Interviewer: What is the target?

Designer: A bacterial dinitrogenase iron-molybdenum cofactor biosynthesis protein, or possibly one domain of it. The site is a helical surface with neighbouring loops. Every structure and outcome here comes from computation, with nothing measured.

Interviewer: The target's sequence is: MRVAISTLGPTLDDRLDERFGRATYLLVVDPEGRHVKVVDNRTNQQAMQGAGLGAAEKVLEHKARVVLTGHLGPKAFRALHEAGIEGFDGTGMTAREALDAWRAGRLNRLGQADAHQGLG

The starting design, an 82-residue minibinder, is: MNLKEILEEVFEELIREYNVKDPDLIKLLRIIMRHIYLEYAEETNLSPETRERIENELRREARRAVILFRKEDEGEDEDDDD

The predicted pose of the binder on its target:
């Protein structure tokens, strides 16, 4: 099982990027953070549109089933949902802190409260 | 043809059939196709009947996604950031 984390830098000690689609990097890791694959997300970061969907495509390609980020827009949330991928809020943490907190069950799921009001 | 190639052909057919031009809808359909592919990628026993069932699953899910996307298209918030 793999976890994708949106980050400002290429290591687990870098801060989590609150943006999902426009994140600088996606780190794809095992739940214990022992094997880190760095995915450059600059193509989506610089996209005129569809960045959230493009990032969701990368997460699926790398077989992640969990996303740690700060915000998911409705289109990104829908795409992750269609792919069976859950999002969690790691705002204010490093990637390692977010991974540890997620493993401990301490992170809130993203989109559940937001989707309650704006789900089409 | 292998399953990946088959699903990519169905994907292209669906793009043409529904005259899909919206880049976001194209990406969503690709995500659906790839998810279905990954559900079956480890299977070594793909009879023609099983392949047809998988293709029809893609067609069904894609049609649903197109209909829903176009109904919700009145939203202009441009959620491509996240």
């Amino acid at each position: 099982m793999r976890v994708a984390i949106s980050t400002l830098g290429p290591t687990l000690d870098d801060r989590l990027d609150e943006r999902f689609g426009r994140a600088t990097y996606l780190l794809v890791v095992d739940p214990e953070g022992r094997h880190v694959k760095v995915v450059d997300n600059r193509t989506n970061q610089q996209a005129m549109q569809g960045a959230g969907l493009g990032a969701a495509e990368k997460v699926l390609e790398h077989k992640a089933r969990v996303v740690l980020t700060g915000h998911l827009g409705p289109k990104a949330f829908r795409a992750l949902h269609e792919a069976g991928i859950e999002g969690f809020d790691g705002t204010g943490m490093t990637a390692r802190e977010a991974l540890d907190a997620w493993r401990a069950g301490r992170l809130n799921r993203l989109g559940q409260a937001d989707a309650h009001q704006g789900l089409g | 043809m292998n399953l990946k190639e088959i699903l990519e052909e169905v994907f292209e057919e669906l793009i043409r059939e529904y005259n899909v031009k919206d880049p976001d809808l194209i990406k969503l359909l690709r995500i659906i196709m790839r998810h279905i592919y990954l559900e079956y990628a480890e299977e070594t026993n793909l009879s023609p009947e099983t392949r047809e069932r998988i293709e029809n699953e893609l067609r069904r899910e894609a049609r649903r996604a197109v209909i829903l996307f176009r109904k919700e298209d009145e939203g202009e918030d441009e959620d491509d950031d996240d």

How do they meet?

Designer: The binder's second helix lies across the target's Leu53, Glu57, Leu60, Ala79 and Ala83. Its third helix reaches target Arg78 and Glu82, and its acidic tail visits the loops around target Arg22 and Gly73. Changes are always in the binder, and each trial is compared with the template, the best design so far.

Interviewer: The first trial changes histidine 35 to leucine. This second-helix histidine rests against target Ala83. Would the variant be predicted to bind less well?

Designer: Yes, less well, and it finds no reliable placement. Leucine looks suited to an alanine neighbour, but the spot may need a polar group.

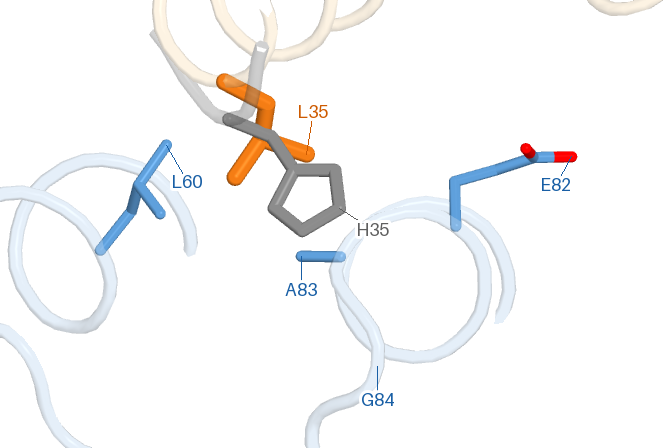
Histidine 35 to leucine near target Leu60, Glu82 and Ala83, with the old side chain gray, the new one orange and target residues blue. Here and below, any dashes link polar atoms that lie close in one sampled model; a bond that most other predictions lack is treated as absent in the text.

Interviewer: Take lysine 27 to tyrosine, on the same helix. The lysine touches target Leu53 and Glu57 and hydrogen-bonds to the Gly50 backbone. Is predicted binding up, down or flat?

Designer: Down, with an uncertain binding position. A stiff, neutral ring may fit this spot beside a glutamate poorly.

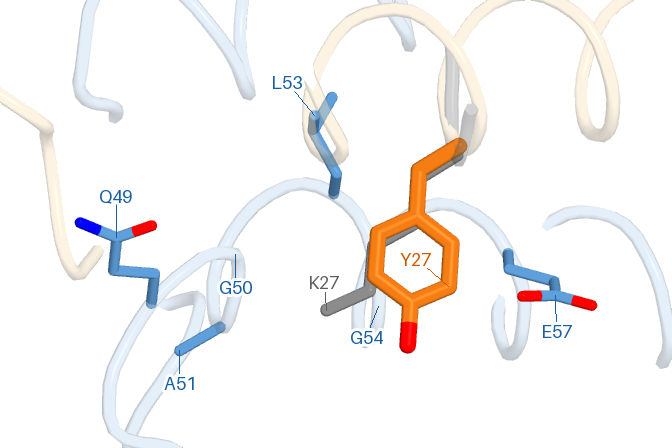
Lysine 27 to tyrosine, with target Gly50, Leu53 and Glu57.

Interviewer: Aspartate 24, early in that helix, touches target Leu53 and forms a salt bridge with Lys75. Does aspartate 24 to glutamine leave predicted affinity intact?

Designer: No, it drops, and the placement is doubtful. Glutamine lacks the charge for that salt bridge, which probably matters.

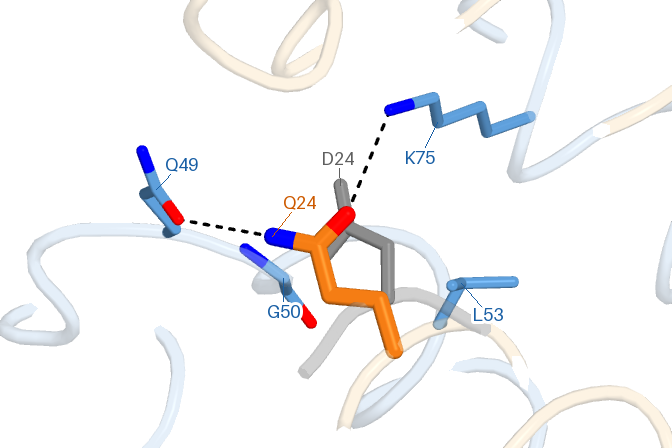
Aspartate 24 to glutamine, with target Leu53 and Lys75.

Interviewer: In the tail, consider aspartate 81 to tyrosine with aspartate 82 to asparagine. Asp81 pairs with target Arg22 and bonds to the Gly21 backbone. Asp82 touches target Arg19, His71 and Leu72 and bonds to the backbones of Phe20, Gly21 and Gly73. Would predicted binding be weaker?

Designer: No, about the same. Tyr81 only grazes target Arg22, and Asn82 keeps just His71. Losing so much at no clear cost suggests the tail contributes little.

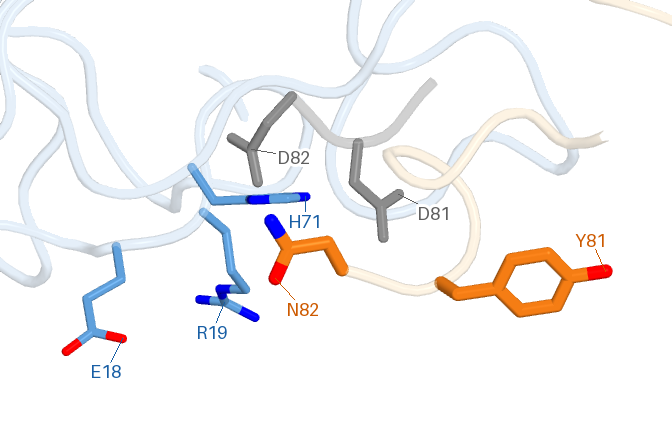
Aspartate 81 to tyrosine and aspartate 82 to asparagine, with target Glu18, Arg19 and His71.

Interviewer: What about isoleucine 31 to arginine with glutamate 72 to isoleucine? Ile31, midway along the second helix, meets target Glu57, while Glu72, on the third, brushes target Arg78. Up, down or flat?

Designer: Sharply down in the prediction, with no dependable complex. Arginine may crowd a largely nonpolar patch, but removing an acid near target Arg78 could also hurt.

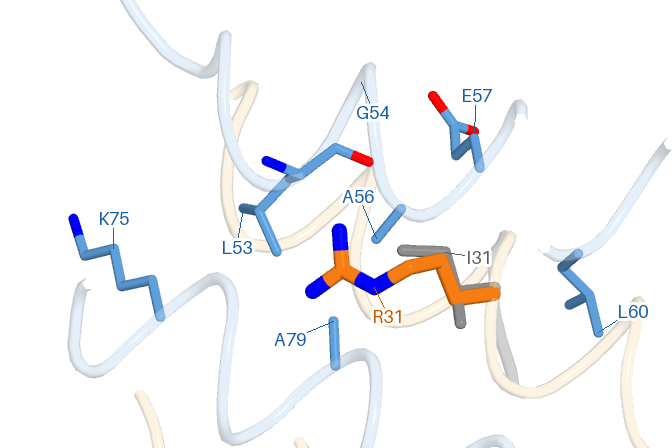
Isoleucine 31 to arginine, with target Leu53, Glu57, Leu60 and Ala79.

Interviewer: Leucine 28, on the second helix, sits against target Ala79. Does affinity survive leucine 28 to tryptophan?

Designer: No, predicted affinity falls steeply, and the binder has no convincing position. Tryptophan is probably too bulky for the space.

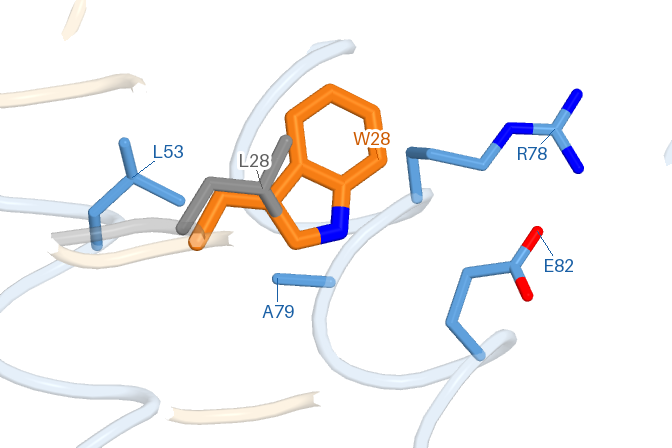
Leucine 28 to tryptophan, with target Leu53, Ala79 and Glu82.

Interviewer: Take arginine 30 to histidine with aspartate 80 to valine. Arg30, on the second helix, forms a salt bridge with target Glu57. Asp80, in the tail, touches target Gln49 and Gly50 and bonds to the Gly52 backbone. Would this bind less well?

Designer: No, about as well, by prediction. His30 hardly reaches target Glu57, Val80 has no lasting contact, and binder Asp82 loses its bond to target Gly73. Those interactions seem dispensable.

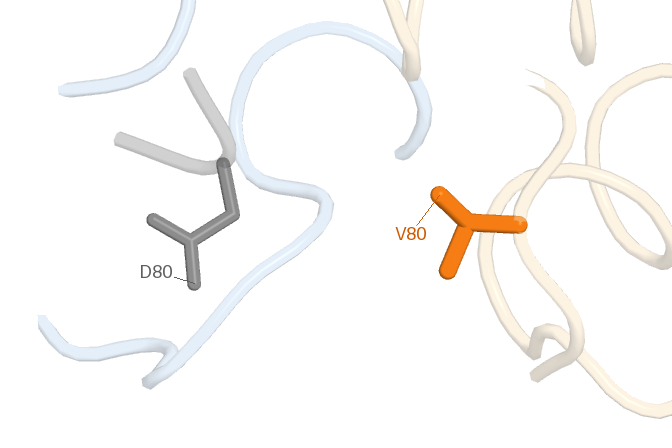
Aspartate 80 to valine, with no target residue close enough to draw.

Interviewer: Consider arginine 34 to lysine with glutamate 78 to tyrosine. Arg34, on the second helix, skims target Glu57, Leu60 and Glu61, while the tail's Glu78 has no stable contact. Up, down or flat?

Designer: Up, as modelled, so both changes enter the template. Lys34 forms salt bridges with target Glu57 and Glu61, although binder Lys27 lets go of Glu57. Tyr78 stays unengaged. Lysine's fit between two acids is the likelier cause, but neither change is tested alone.

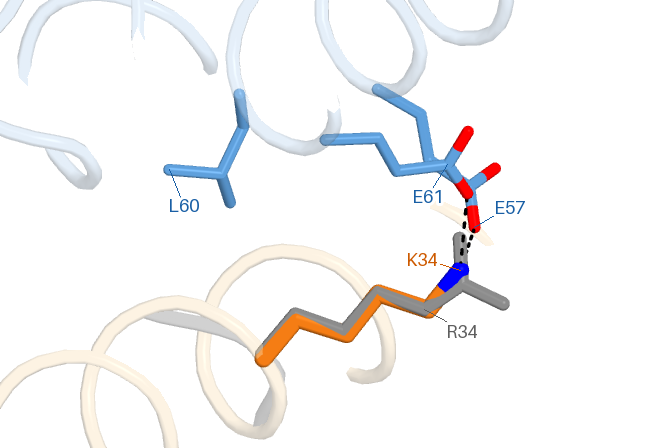
Arginine 34 to lysine, with target Glu57, Leu60 and Glu61.

Interviewer: Binder His35 now touches target Leu60 and Ala83 and bonds to the Ala83 backbone, and binder Glu72 pairs with target Arg78. Does histidine 35 to phenylalanine with glutamate 72 to arginine preserve affinity?

Designer: No, the predicted drop is large, and no trustworthy arrangement emerges. Phenylalanine cannot make that hydrogen bond, and Arg72 would face another positive charge. Either could be responsible.

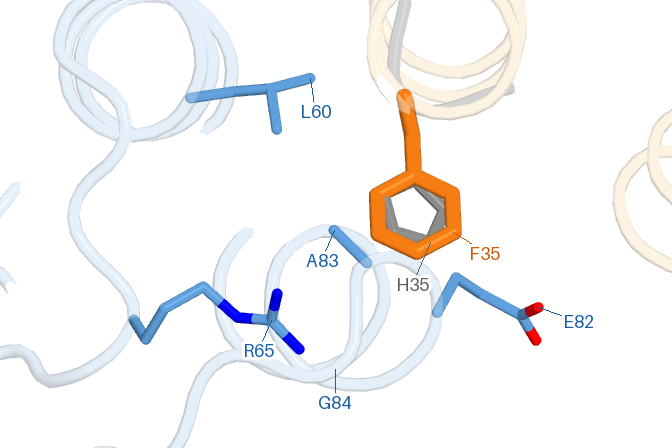
Histidine 35 to phenylalanine, with target Leu60, Glu82 and Ala83.

Interviewer: How about isoleucine 31 to leucine with glutamate 61 to glutamine? Ile31 contacts target Glu57, and the binder's Glu61, on the third helix, lies near the like charge of target Glu82. Would binding be weaker?

Designer: Yes, it is predicted to be far weaker, with the placement unresolved. Removing a repulsion should help, so isoleucine's particular shape may matter, but the pair leaves that unproven.

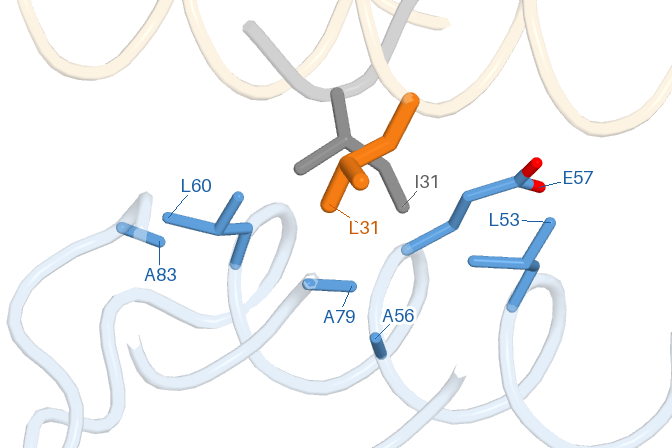
Isoleucine 31 to leucine, with target Leu53, Glu57, Leu60 and Ala83.

Interviewer: Take histidine 35 to arginine, replacing the ring that lies against target Leu60 and Ala83 and bonds to the latter's backbone. Up, down or flat?

Designer: Up in the prediction, and this becomes the template. Arg35 rests on target Ala83 and hydrogen-bonds to the Glu82 backbone. Binder Leu28 gains target Leu53 and Glu82, and binder Ile31 gains Ala83, while the tail loses contacts, including its salt bridge. A long hydrogen-bond donor seems to seat the helix better, which fits the losses with leucine and phenylalanine.

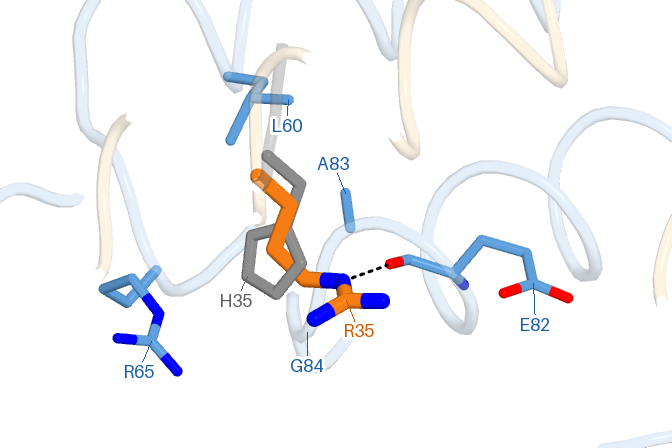
Histidine 35 to arginine, with target Leu60, Glu82 and Ala83.

Interviewer: Neither Glu12, on the binder's first helix, nor Phe69, on its third, steadily touches the target. Does glutamate 12 to aspartate with phenylalanine 69 to tryptophan leave affinity unchanged?

Designer: No, predicted affinity increases, and both are carried forward. Trp69 reaches target Lys75, while Asp12 makes no lasting contact. Binder Ile31 gains target Leu53 and the tail regains its Arg22 salt bridge, though binder Arg64 loses its pairing with target Glu82. The larger ring lying against lysine plausibly helps, but its effect isn't isolated.

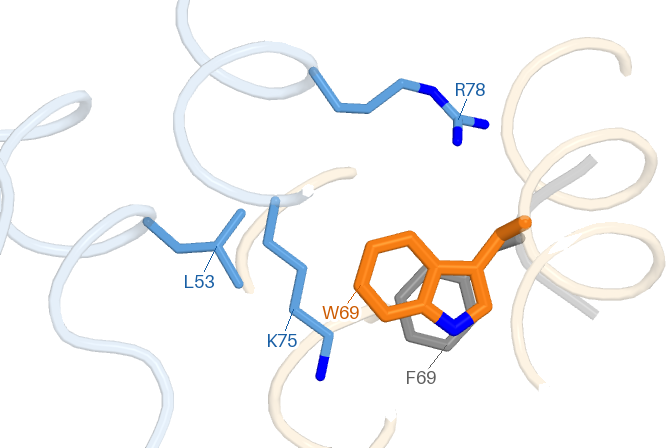
Phenylalanine 69 to tryptophan, with target Leu53, Lys75 and Arg78.

Interviewer: Consider lysine 27 to histidine with leucine 38 to isoleucine. These second-helix residues touch target Leu53 and Leu60, respectively. Would the variant bind less well?

Designer: No, the prediction is about level, so the template stays. Both contacts persist and His27 hydrogen-bonds to target Glu57, while the tail's salt bridge goes. Isoleucine seems an adequate nonpolar partner for Leu60.

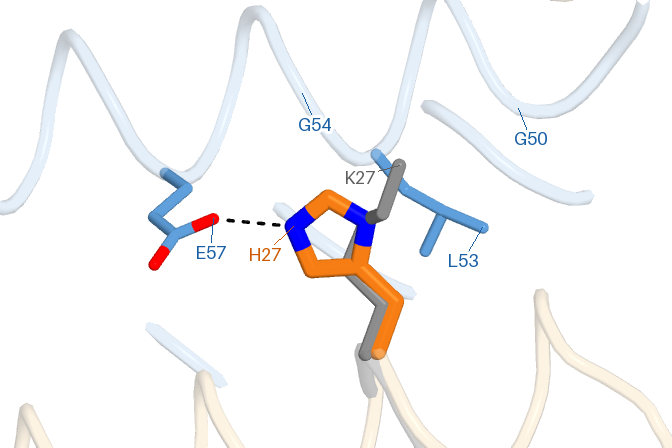
Lysine 27 to histidine, with target Gly50, Leu53 and Glu57.

Interviewer: Isoleucine 32, on the second helix, leans on target Glu82. With isoleucine 32 to proline, is binding up, down or flat?

Designer: Far down, as computed. Pro32 loses that contact, binder Ile31 trades target Leu53 and Glu57 for Ala79, and the tail's salt bridge breaks. Proline lacks the backbone hydrogen a helix needs and probably distorts this one.

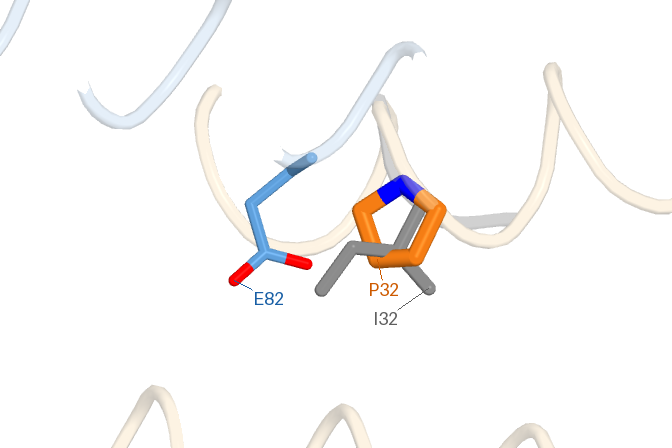
Isoleucine 32 to proline, with target Glu82.

Interviewer: Does lysine 27 to histidine alone, replacing the side chain against target Leu53, keep affinity intact?

Designer: Yes, predicted affinity holds. His27 again touches target Leu53 and bonds to Glu57, and binder Arg64 recovers target Glu82. The new bond may merely compensate for lysine's charge, and the template stays.

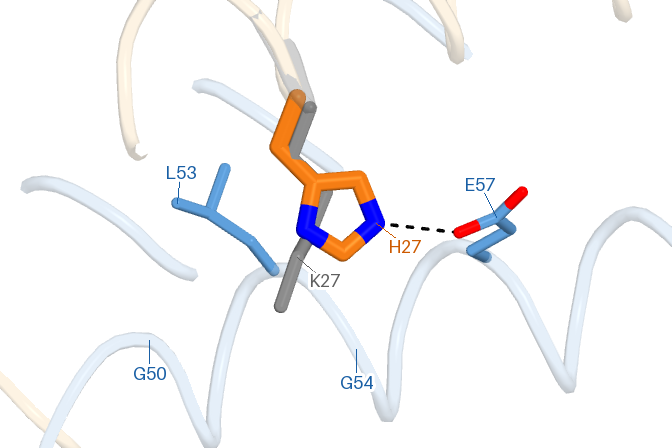
Lysine 27 to histidine, with target Leu53, Gly54 and Glu57.

Interviewer: Take glycine 75 to arginine with aspartate 77 to valine. Gly75, ending the third helix, has no steady contact, and the tail's Asp77 grazes target Lys75. Would binding be weaker?

Designer: No, it is predicted to be similar. Neither new residue engages the target. Binder Leu68 gains target Arg78, while binder Asp82 loses its bonds to Phe20 and Gly21, again suggesting a dispensable grip by the tail.

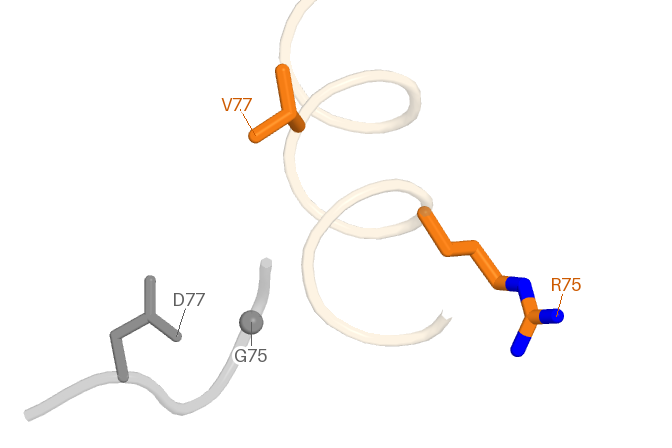
Glycine 75 to arginine and aspartate 77 to valine, with no target residue close enough to draw.

Interviewer: What about aspartate 24 to glycine with aspartate 79 to glutamate? Asp24 still meets target Leu53 and pairs with Lys75, while the tail's Asp79 now lacks a stable contact. Up, down or flat?

Designer: Down in the prediction, despite new contacts from the third helix. Gly24 scarcely reaches target Leu53, and Glu79 only brushes Lys75. As with glutamine, the lost salt bridge is the likely cause, though glycine may also loosen the helix.

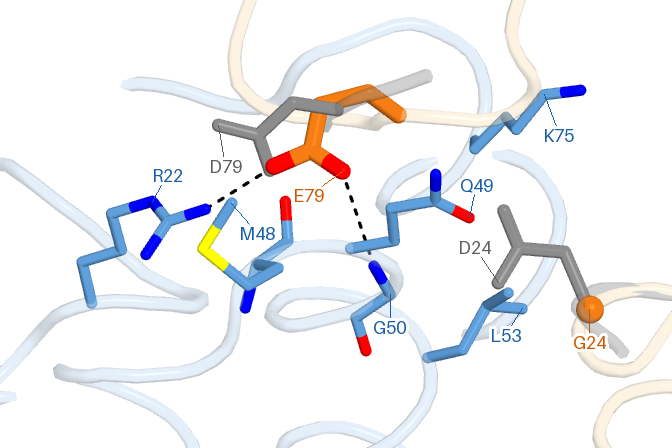
Aspartate 24 to glycine and aspartate 79 to glutamate, with target Arg22, Leu53 and Lys75.

Interviewer: Lys27 touches target Leu53, and Leu68, on the third helix, lightly meets target Arg78. Does lysine 27 to tyrosine with leucine 68 to tyrosine leave affinity intact?

Designer: No, predicted affinity drops. Tyr27 lies against target Leu53, Gly54 and Glu57, and Tyr68 against Arg78, so the contacts don't explain it. Tyrosine 27 also lost on its own, making it the likelier cause.

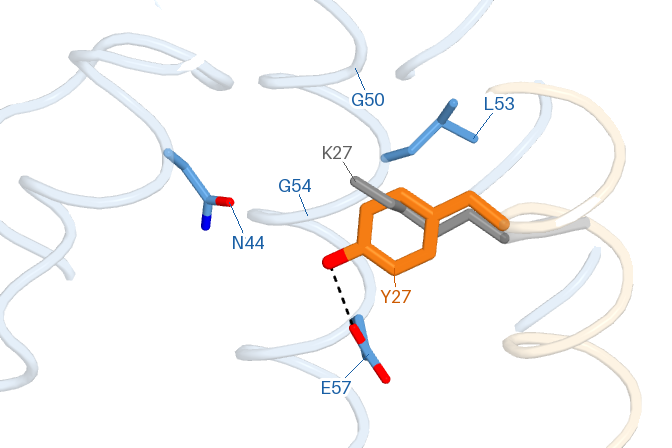
Lysine 27 to tyrosine, with target Leu53, Gly54 and Glu57.

Interviewer: Which design is best overall?

Designer: The template with Asp12, Lys34, Arg35, Trp69 and Tyr78. It is predicted to bind far better than the start, with a confidently modelled interface. Its sequence is: MNLKEILEEVFDELIREYNVKDPDLIKLLRIIMKRIYLEYAEETNLSPETRERIENELRREARRAVILWRKEDEGEDYDDDD

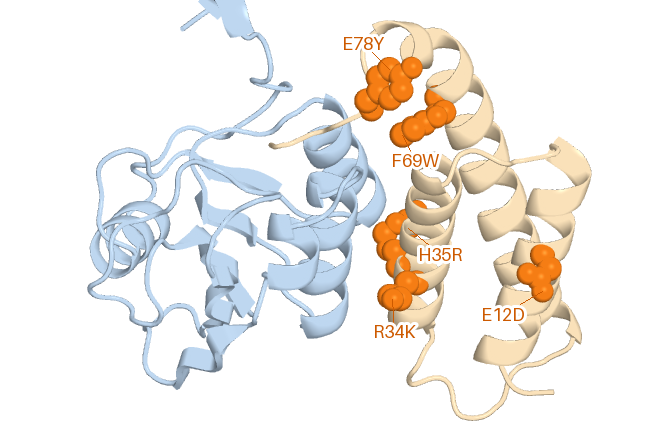
The whole final complex, with the target pale blue, the binder pale orange and side chains that differ from the start as orange spheres.

Interviewer: What does this target want from a binder?

Designer: The predictions favor an unbroken second helix with moderately sized nonpolar residues, Leu28, Ile31, Ile32 and leucine or isoleucine at 38, covering the target's surface around Leu53, Leu60, Ala79 and Ala83. Around them, they favor Asp24 for target Lys75, lysine or histidine at 27, and Arg35 for the target's Glu82 backbone. Paired changes also support Lys34 between target Glu57 and Glu61, Trp69 against target Lys75, and keeping Glu72 opposite target Arg78.

They argue against great bulk at 28, proline at 32, tyrosine at 27, a neutral residue at 24 and a purely nonpolar one at 35. The tail tolerates the changes tried in it alone, so its many contacts appear to matter much less than those of the helices.